Fitting a nanobody to a DUF493 protein

How does a binder cover a surface that mixes greasy side chains with lysines? Nonpolar groups favor burial, while charges need water or a polar partner. This site, on a DUF493 domain-containing protein from Flavobacteriaceae, offers both across its strands, helices and loops.

Target sequence: MKTEQELQEFYERLKNELLETTVFPTKYLYKFIIPNEDSKLVQLEEVFKGTDAKITIKDSSKAKYKGVSVEITLQNPDEVIAYYKAAGKVEGILSL

Starting nanobody: QVQLVESGGGSVQAGGSLRLSCAASGTTLSKHDLGWFRQAPGKEREGVAALYTPTGYTYYADSVKGRFTVSLDNAKNTVYLQMNSLKPEDTALYYCAAIDIDSGLIIFFDDIDYWGQGTQVTVSA

A model of the two together, with the target as the first chain:
């Protein structure tokens, strides 16, 4: 389980890197791993509902997990972080 | 044309350490998900460690967790696997692998874009 401090350090580091390296608006690629449960996939998809997101789903080799790739056009680093936070509410999710 | 070249393998006694290197040409490794795989004689190839972009998340197989560390040196365009507290069961041919960040997920999926030739690690009791 990641601590709240570890999450804050990750968000701060990522925001700083984006400010230094990325021109917005940009296409951003999220990569998530979730347990292979329909309810968790629905929850994750709801995070991106109403957006231009392109979602690609693959099962792991033993079908215990789903890999979910989300390509989306984002306007600024705060939006990048906001979607990581929203997706993080899905129980058992791993952000890659 | 992307080429991955492993080095740093060799023979070591149990408890020892080795650092494997994987130097890349034809691409920038920081634009890829990166992994280390191994294959022992008579066994299937297995994922050992991965480094994901852009989060920097690292994955380790349970059998090596706490003993192995993956890292990337952007200046040298080289990914490393530091292997500590080596055991005879770590004996295998070790491969580095890269996948474009848009193509899939290393370790969980079979869609690997580039493989190295392998470097042998032998751990004697």

Every structure here is computed, and every verdict on binding comes from a predicted interface, with nothing measured. Numbering runs sequentially along each chain, not by an antibody scheme. All edits are in the binder, and each step builds on the current lead, initially the starting nanobody.

Step 1. True or false: Y52W+T55I is predicted to favor binding over the current lead.

Result: False; predicted binding weakens. In the lead's CDR2 loop, Tyr52 rests on target Leu96, and Thr55 on target Phe10 and Leu96. The variant has no reliable pose, perhaps because larger side chains crowd this nonpolar patch.

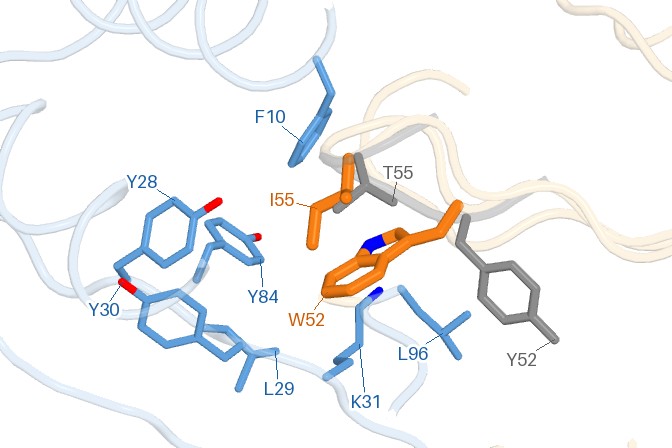
Y52W+T55I overlaid on the lead's pose near target Phe10 and Leu96, with old side chains gray, new ones orange and target residues blue. Dashes in these pictures mark polar contacts in a single prediction; a bond that most other predictions lack is treated as absent in the text.

Step 2. What happens to predicted affinity with Y52I+G104Y?

Result: It falls. The binder loses the ring lying on target Leu96 and adds one at Gly104 in CDR3, which has no stable contact. With no trustworthy pose, either edit could be responsible.

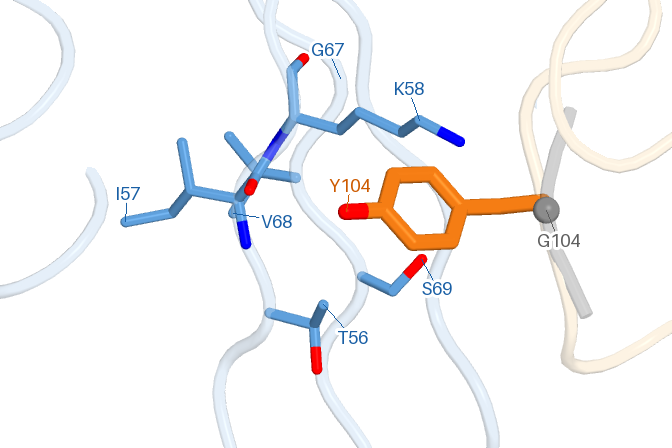
G104Y near target Lys58, Val68 and Ser69.

Step 3. Would dropping S103L+F109Y mean missing a better binder?

Result: No, predicted binding is about the same. In CDR3, Ser103 grazes target Lys58, while Leu103 finds no lasting partner. The pose shifts, and Tyr109 lies against target Ser60, whereas Phe109 meets target Lys58 and Asp59. The lead stays.

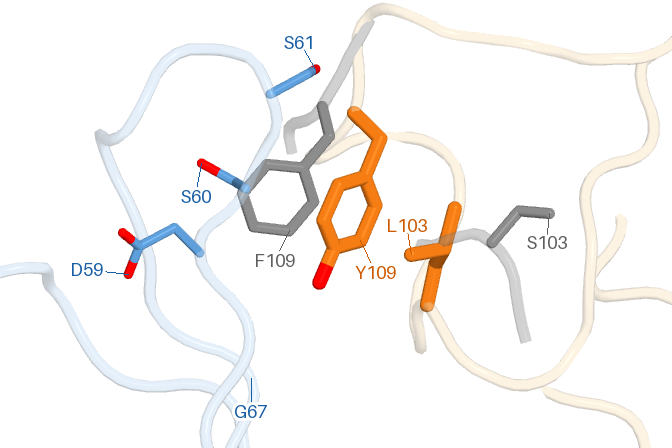
S103L+F109Y near target Asp59, Ser60 and Ser61, with the old binder overlaid on the new pose.

Step 4. Is D33L+D102I predicted to bind worse than the current lead?

Result: Yes, worse, and its pose is uncertain. Asp33 in CDR1 forms a salt bridge with target Lys31, while Asp102 in CDR3 only brushes target Leu29. Leucine cannot pair with a charge, a plausible cause of the loss.

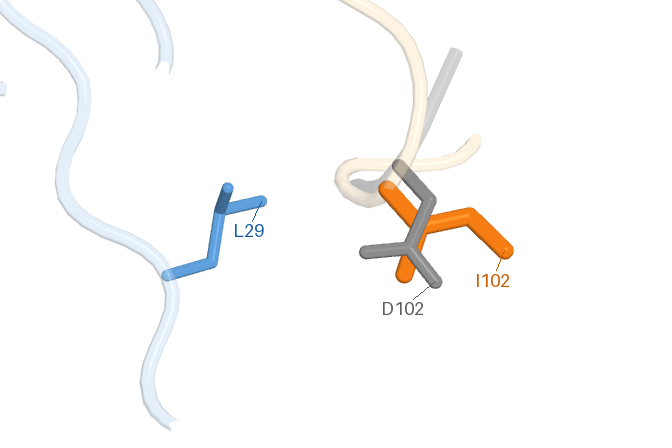
D102I overlaid on the lead's pose near target Leu29.

Step 5. Does T55S+L105K raise, lower or preserve predicted binding?

Result: It raises it greatly, making this the current lead. Ser55 keeps target Leu96, leaves Phe10 and gains a backbone hydrogen bond with target Lys2. In CDR3, Lys105 trades leucine's packing on target Ile33 for a backbone hydrogen bond with target Lys31. Binder Pro54 now reaches target Phe10, and Phe109 reaches target Tyr65 and Lys66. The loops seem to seat better, though neither edit can claim sole credit.

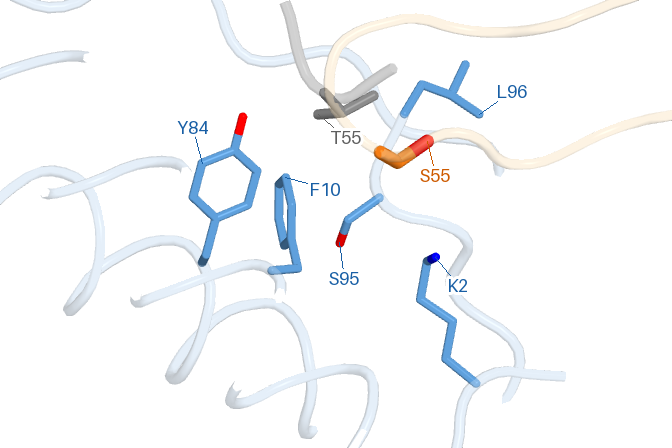
T55S near target Lys2, Phe10 and Leu96.

Step 6. True or false: P54S+I101L is predicted to improve on the current lead.

Result: False; predicted binding drops sharply, with no dependable pose. Binder Pro54 lies against target Phe10, and Ile101 in CDR3 skims target Leu29 and Lys31. Small, polar serine may be a poor partner for that aromatic ring.

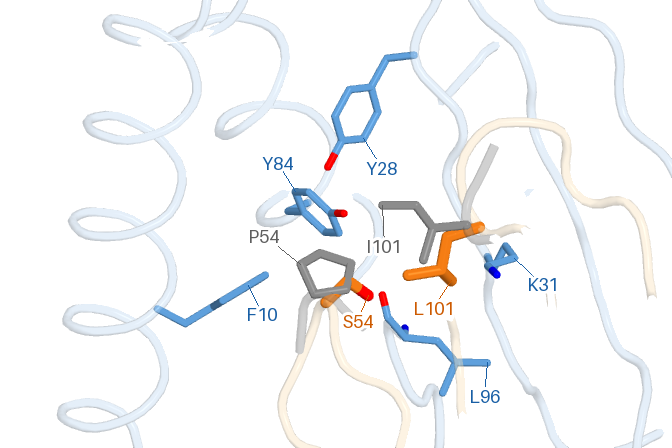
P54S+I101L overlaid on the lead's pose near target Phe10 and Lys31.

Step 7. How does predicted affinity respond to Y57R+D110E?

Result: It falls steeply. Tyr57 in CDR2 leans on target Leu94, and Asp110 in CDR3 forms a salt bridge with target Lys58. Replacing the ring and lengthening the acid could disturb both, but no convincing pose emerges to check.

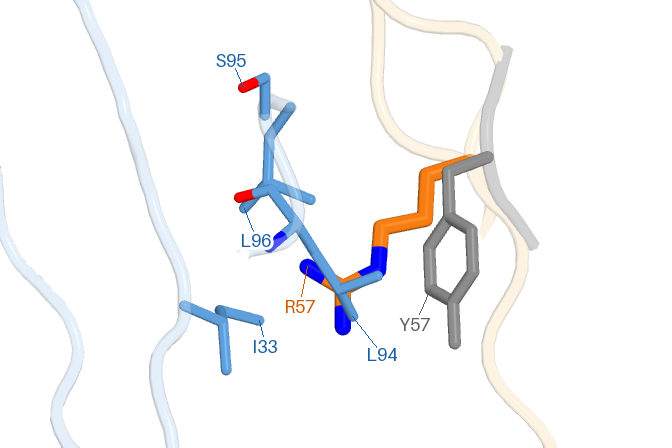
Y57R overlaid on the lead's pose near target Leu94 and Leu96.

Step 8. Would discarding D33Q+S55W mean losing a better binder?

Result: No, predicted binding declines severely, and the pose is unresolved. Glutamine lacks the charge Asp33 offers target Lys31. Tryptophan may also be too large where Ser55 meets target Lys2 and Leu96.

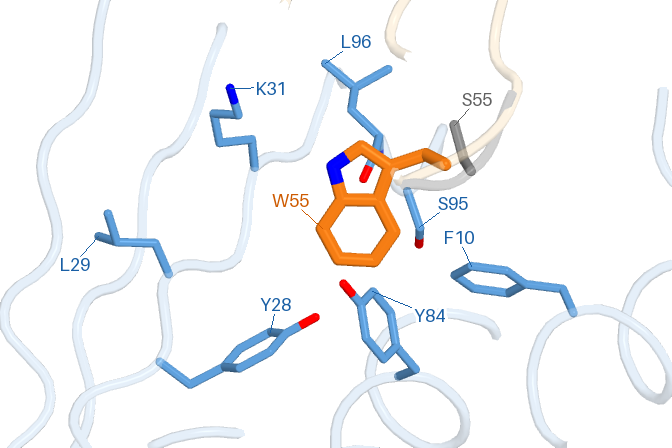
S55W overlaid on the lead's pose near target Phe10, Tyr84 and Leu96.

Step 9. Is T53G+I106M a weaker predicted binder than the current lead?

Result: Yes, weaker. In CDR3, Met106 keeps isoleucine's contacts with target Lys31 and Gly67 and adds Val68 and Leu96, while binder Ile101 gains a backbone hydrogen bond with target Lys31. However, Gly53 loses threonine's faint touch on target Leu96, and binder Pro54 leaves target Phe10. Glycine's flexibility may loosen CDR2.

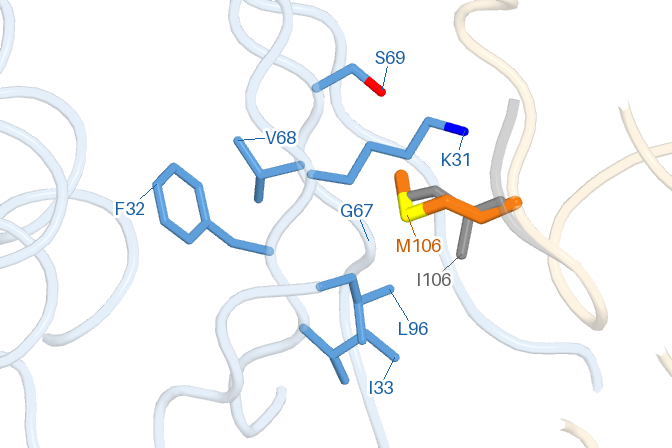
I106M near target Lys31, Gly67, Val68 and Leu96.

Step 10. Does Y52K+I101M strengthen, weaken or preserve predicted binding?

Result: It weakens it greatly, leaving no credible pose. Lysine brings a charge where Tyr52 covers target Leu96, probably a poor exchange. Replacing Ile101, which only skims target Leu29 and Lys31, may also contribute.

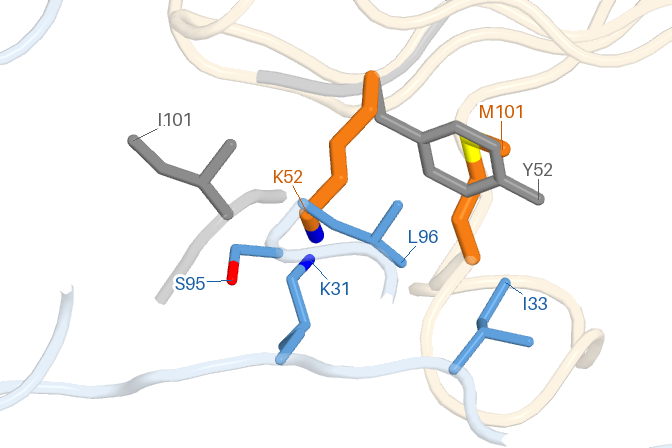
Y52K+I101M overlaid on the lead's pose near target Lys31 and Leu96.

Step 11. True or false: S55E+Y57F is expected to bind better than the current lead.

Result: False; it is predicted to bind far worse and cannot be placed reliably. Glutamate adds length and charge where Ser55 adjoins target Leu96, which may be costly. Phenylalanine keeps the ring that meets target Leu94, but its lost hydroxyl could matter too.

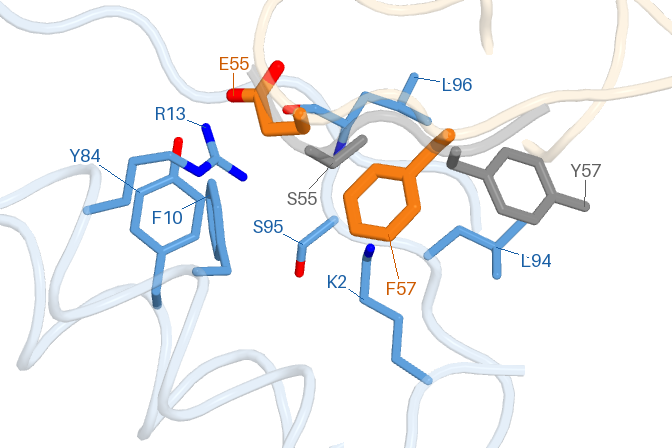
S55E+Y57F overlaid on the lead's pose near target Lys2, Leu94 and Leu96.

Step 12. What happens to modelled affinity with F109Y+D110E?

Result: It falls. Tyr109 retains phenylalanine's contacts with target Ile33, Lys58 through Ser60, and Tyr65 through Gly67. Glu110 still touches target Lys58 but loses the salt bridge, suggesting that the acid's length matters.

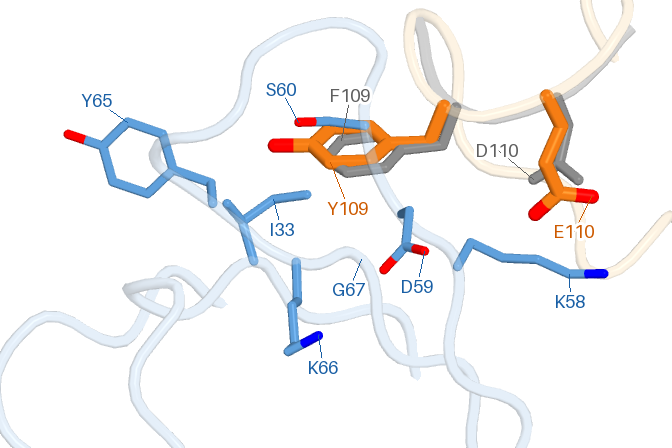
F109Y+D110E near target Ile33, Lys58 and Tyr65.

Step 13. Would dropping K31R+P54L mean passing over a better binder?

Result: Yes, its predicted binding is far better, and it becomes the current lead. Binder position 31, in CDR1, has no stable contact before or after. Leu54 keeps target Phe10, adds Leu96 and makes a backbone hydrogen bond with target Arg13. Binder Ile101 gains one with target Lys31. Leucine is the likelier contributor, offering nonpolar reach and a backbone NH that proline lacks, though it is not tested alone.

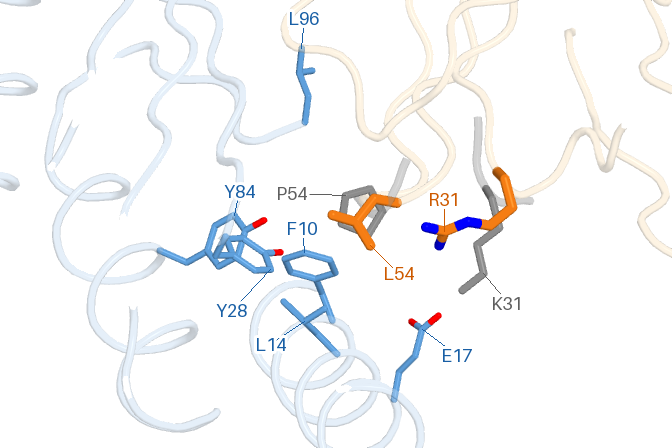
K31R+P54L, with target Phe10, Leu14, Tyr84 and Leu96 drawn.

Step 14. Is D33N+L54F predicted to bind worse than the current lead?

Result: Yes, much worse. Asn33 loses the salt bridge to target Lys31 and only brushes target Leu96. Phe54 adds target Leu14 and Tyr84 but gives up the hydrogen bond with Arg13, while binder Ile106 gains target Lys58. The extra packing apparently cannot repay the polar losses.

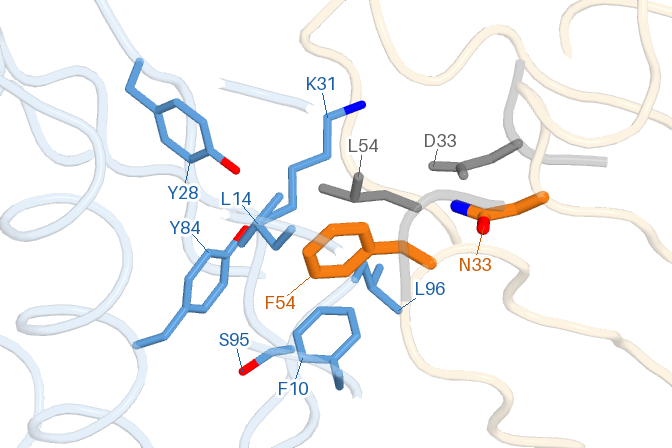
D33N+L54F near target Phe10, Leu14, Lys31 and Tyr84.

Step 15. Does G104F+F109M raise, lower or preserve computed binding?

Result: It lowers it sharply. Phe104 keeps the backbone hydrogen bond with target Ser69 and adds packing on target Leu29 and Glu71. Met109, however, holds none of phenylalanine's broad contacts, probably the main cost. Binder Ile101 loses its bond with target Lys31, and Asp110 stops packing against target Lys58, which gains a salt bridge with binder Asp111.

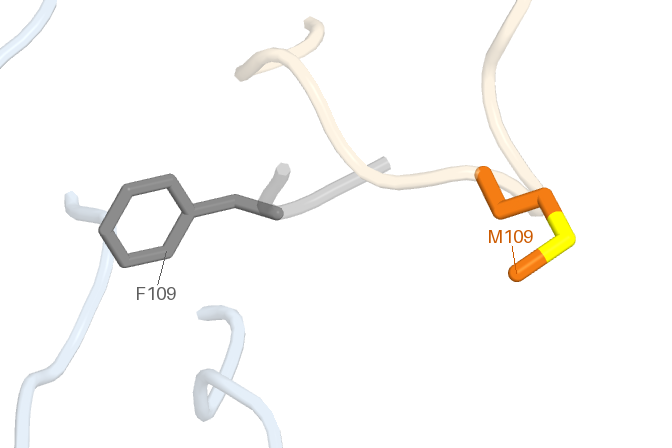
F109M with the old binder overlaid on the new pose, and no target residue near enough to draw.

Step 16. True or false: I101E+F109N is predicted to favor binding over the current lead.

Result: False; predicted binding declines. Glu101 loses the backbone hydrogen bond with target Lys31 and merely grazes it and Leu29. Asn109 touches only target Lys58, bonding to its backbone, and binder Gly104 also gains a hydrogen bond with that lysine. These seem poor compensation for the ring.

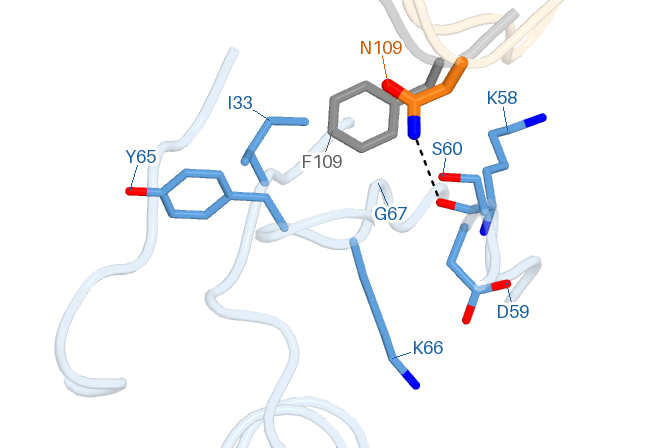
F109N near target Ile33, Lys58 and Tyr65.

Step 17. Where does predicted affinity go with Y57D+F109L?

Result: It plunges, and no reliable pose remains. The binder loses Tyr57's ring on target Leu94 and Phe109's ring among target Ile33, Lys58 and Tyr65. Smaller side chains presumably cover these surfaces less well.

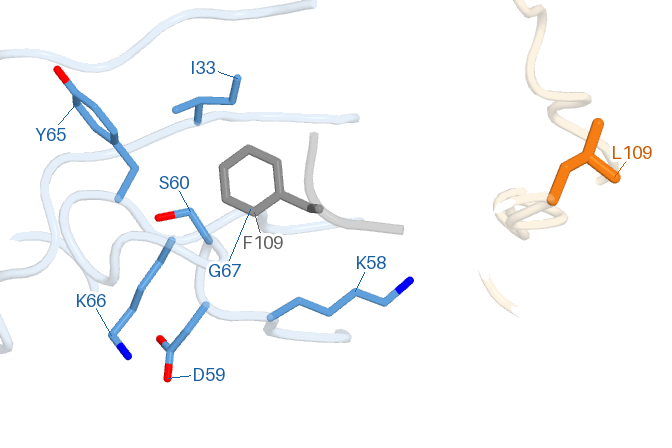
F109L overlaid on the lead's pose near target Ile33, Lys58 and Tyr65.

Step 18. Would discarding D33E+Y52V mean missing a better binder?

Result: No, predicted binding is far weaker. Glu33 keeps the salt bridge to target Lys31, Val52 still touches target Leu96, and binder Tyr59 gains target Ile33 and Leu96. Yet Leu54 loses its hydrogen bond with target Arg13, and Ser55 loses target Lys2 and Leu96. The edits may displace neighboring CDR2 residues.

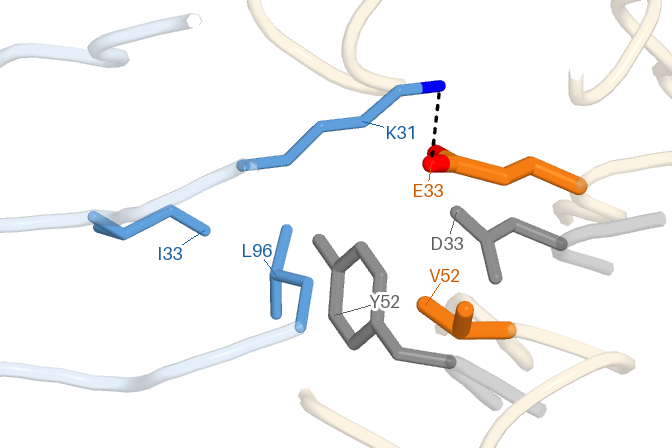
D33E+Y52V near target Lys31, Ile33 and Leu96.

The best design carries K31R+P54L+T55S+L105K, from steps 5 and 13. It has a confidently modelled interface and is predicted to bind far better than the start.

Final nanobody: QVQLVESGGGSVQAGGSLRLSCAASGTTLSRHDLGWFRQAPGKEREGVAALYTLSGYTYYADSVKGRFTVSLDNAKNTVYLQMNSLKPEDTALYYCAAIDIDSGKIIFFDDIDYWGQGTQVTVSA

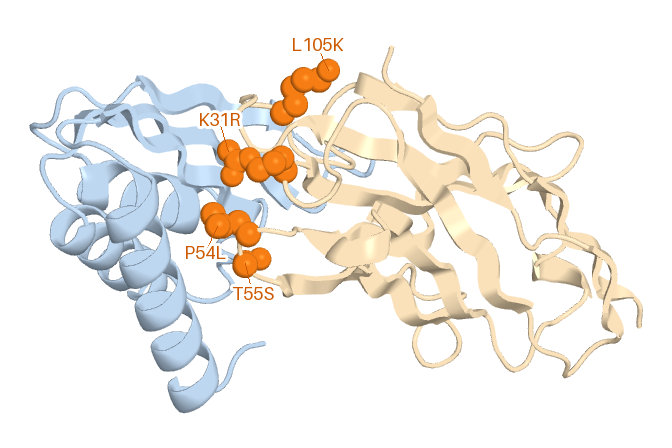
The final complex, with target pale blue, binder pale orange and side chains that differ from the start as orange spheres.

What does this target want? The predictions favor short acids at binder positions 33 and 110, paired with target Lys31 and Lys58. In CDR2, they favor Tyr52, Leu54 and Tyr57 covering target Phe10, Leu94 and Leu96, with a small serine at 55. In CDR3, they favor an aromatic ring at 109, best as phenylalanine, alongside Ile106 against the target's strands. Backbone hydrogen bonds from binder positions 54, 55, 101, 104 and 105 complete the fit.

Since edits always come in pairs, each preference is an inference. The predictions argue against neutralizing or lengthening those acids, removing those rings, enlarging position 55, or gaining packing at the expense of salt bridges and hydrogen bonds.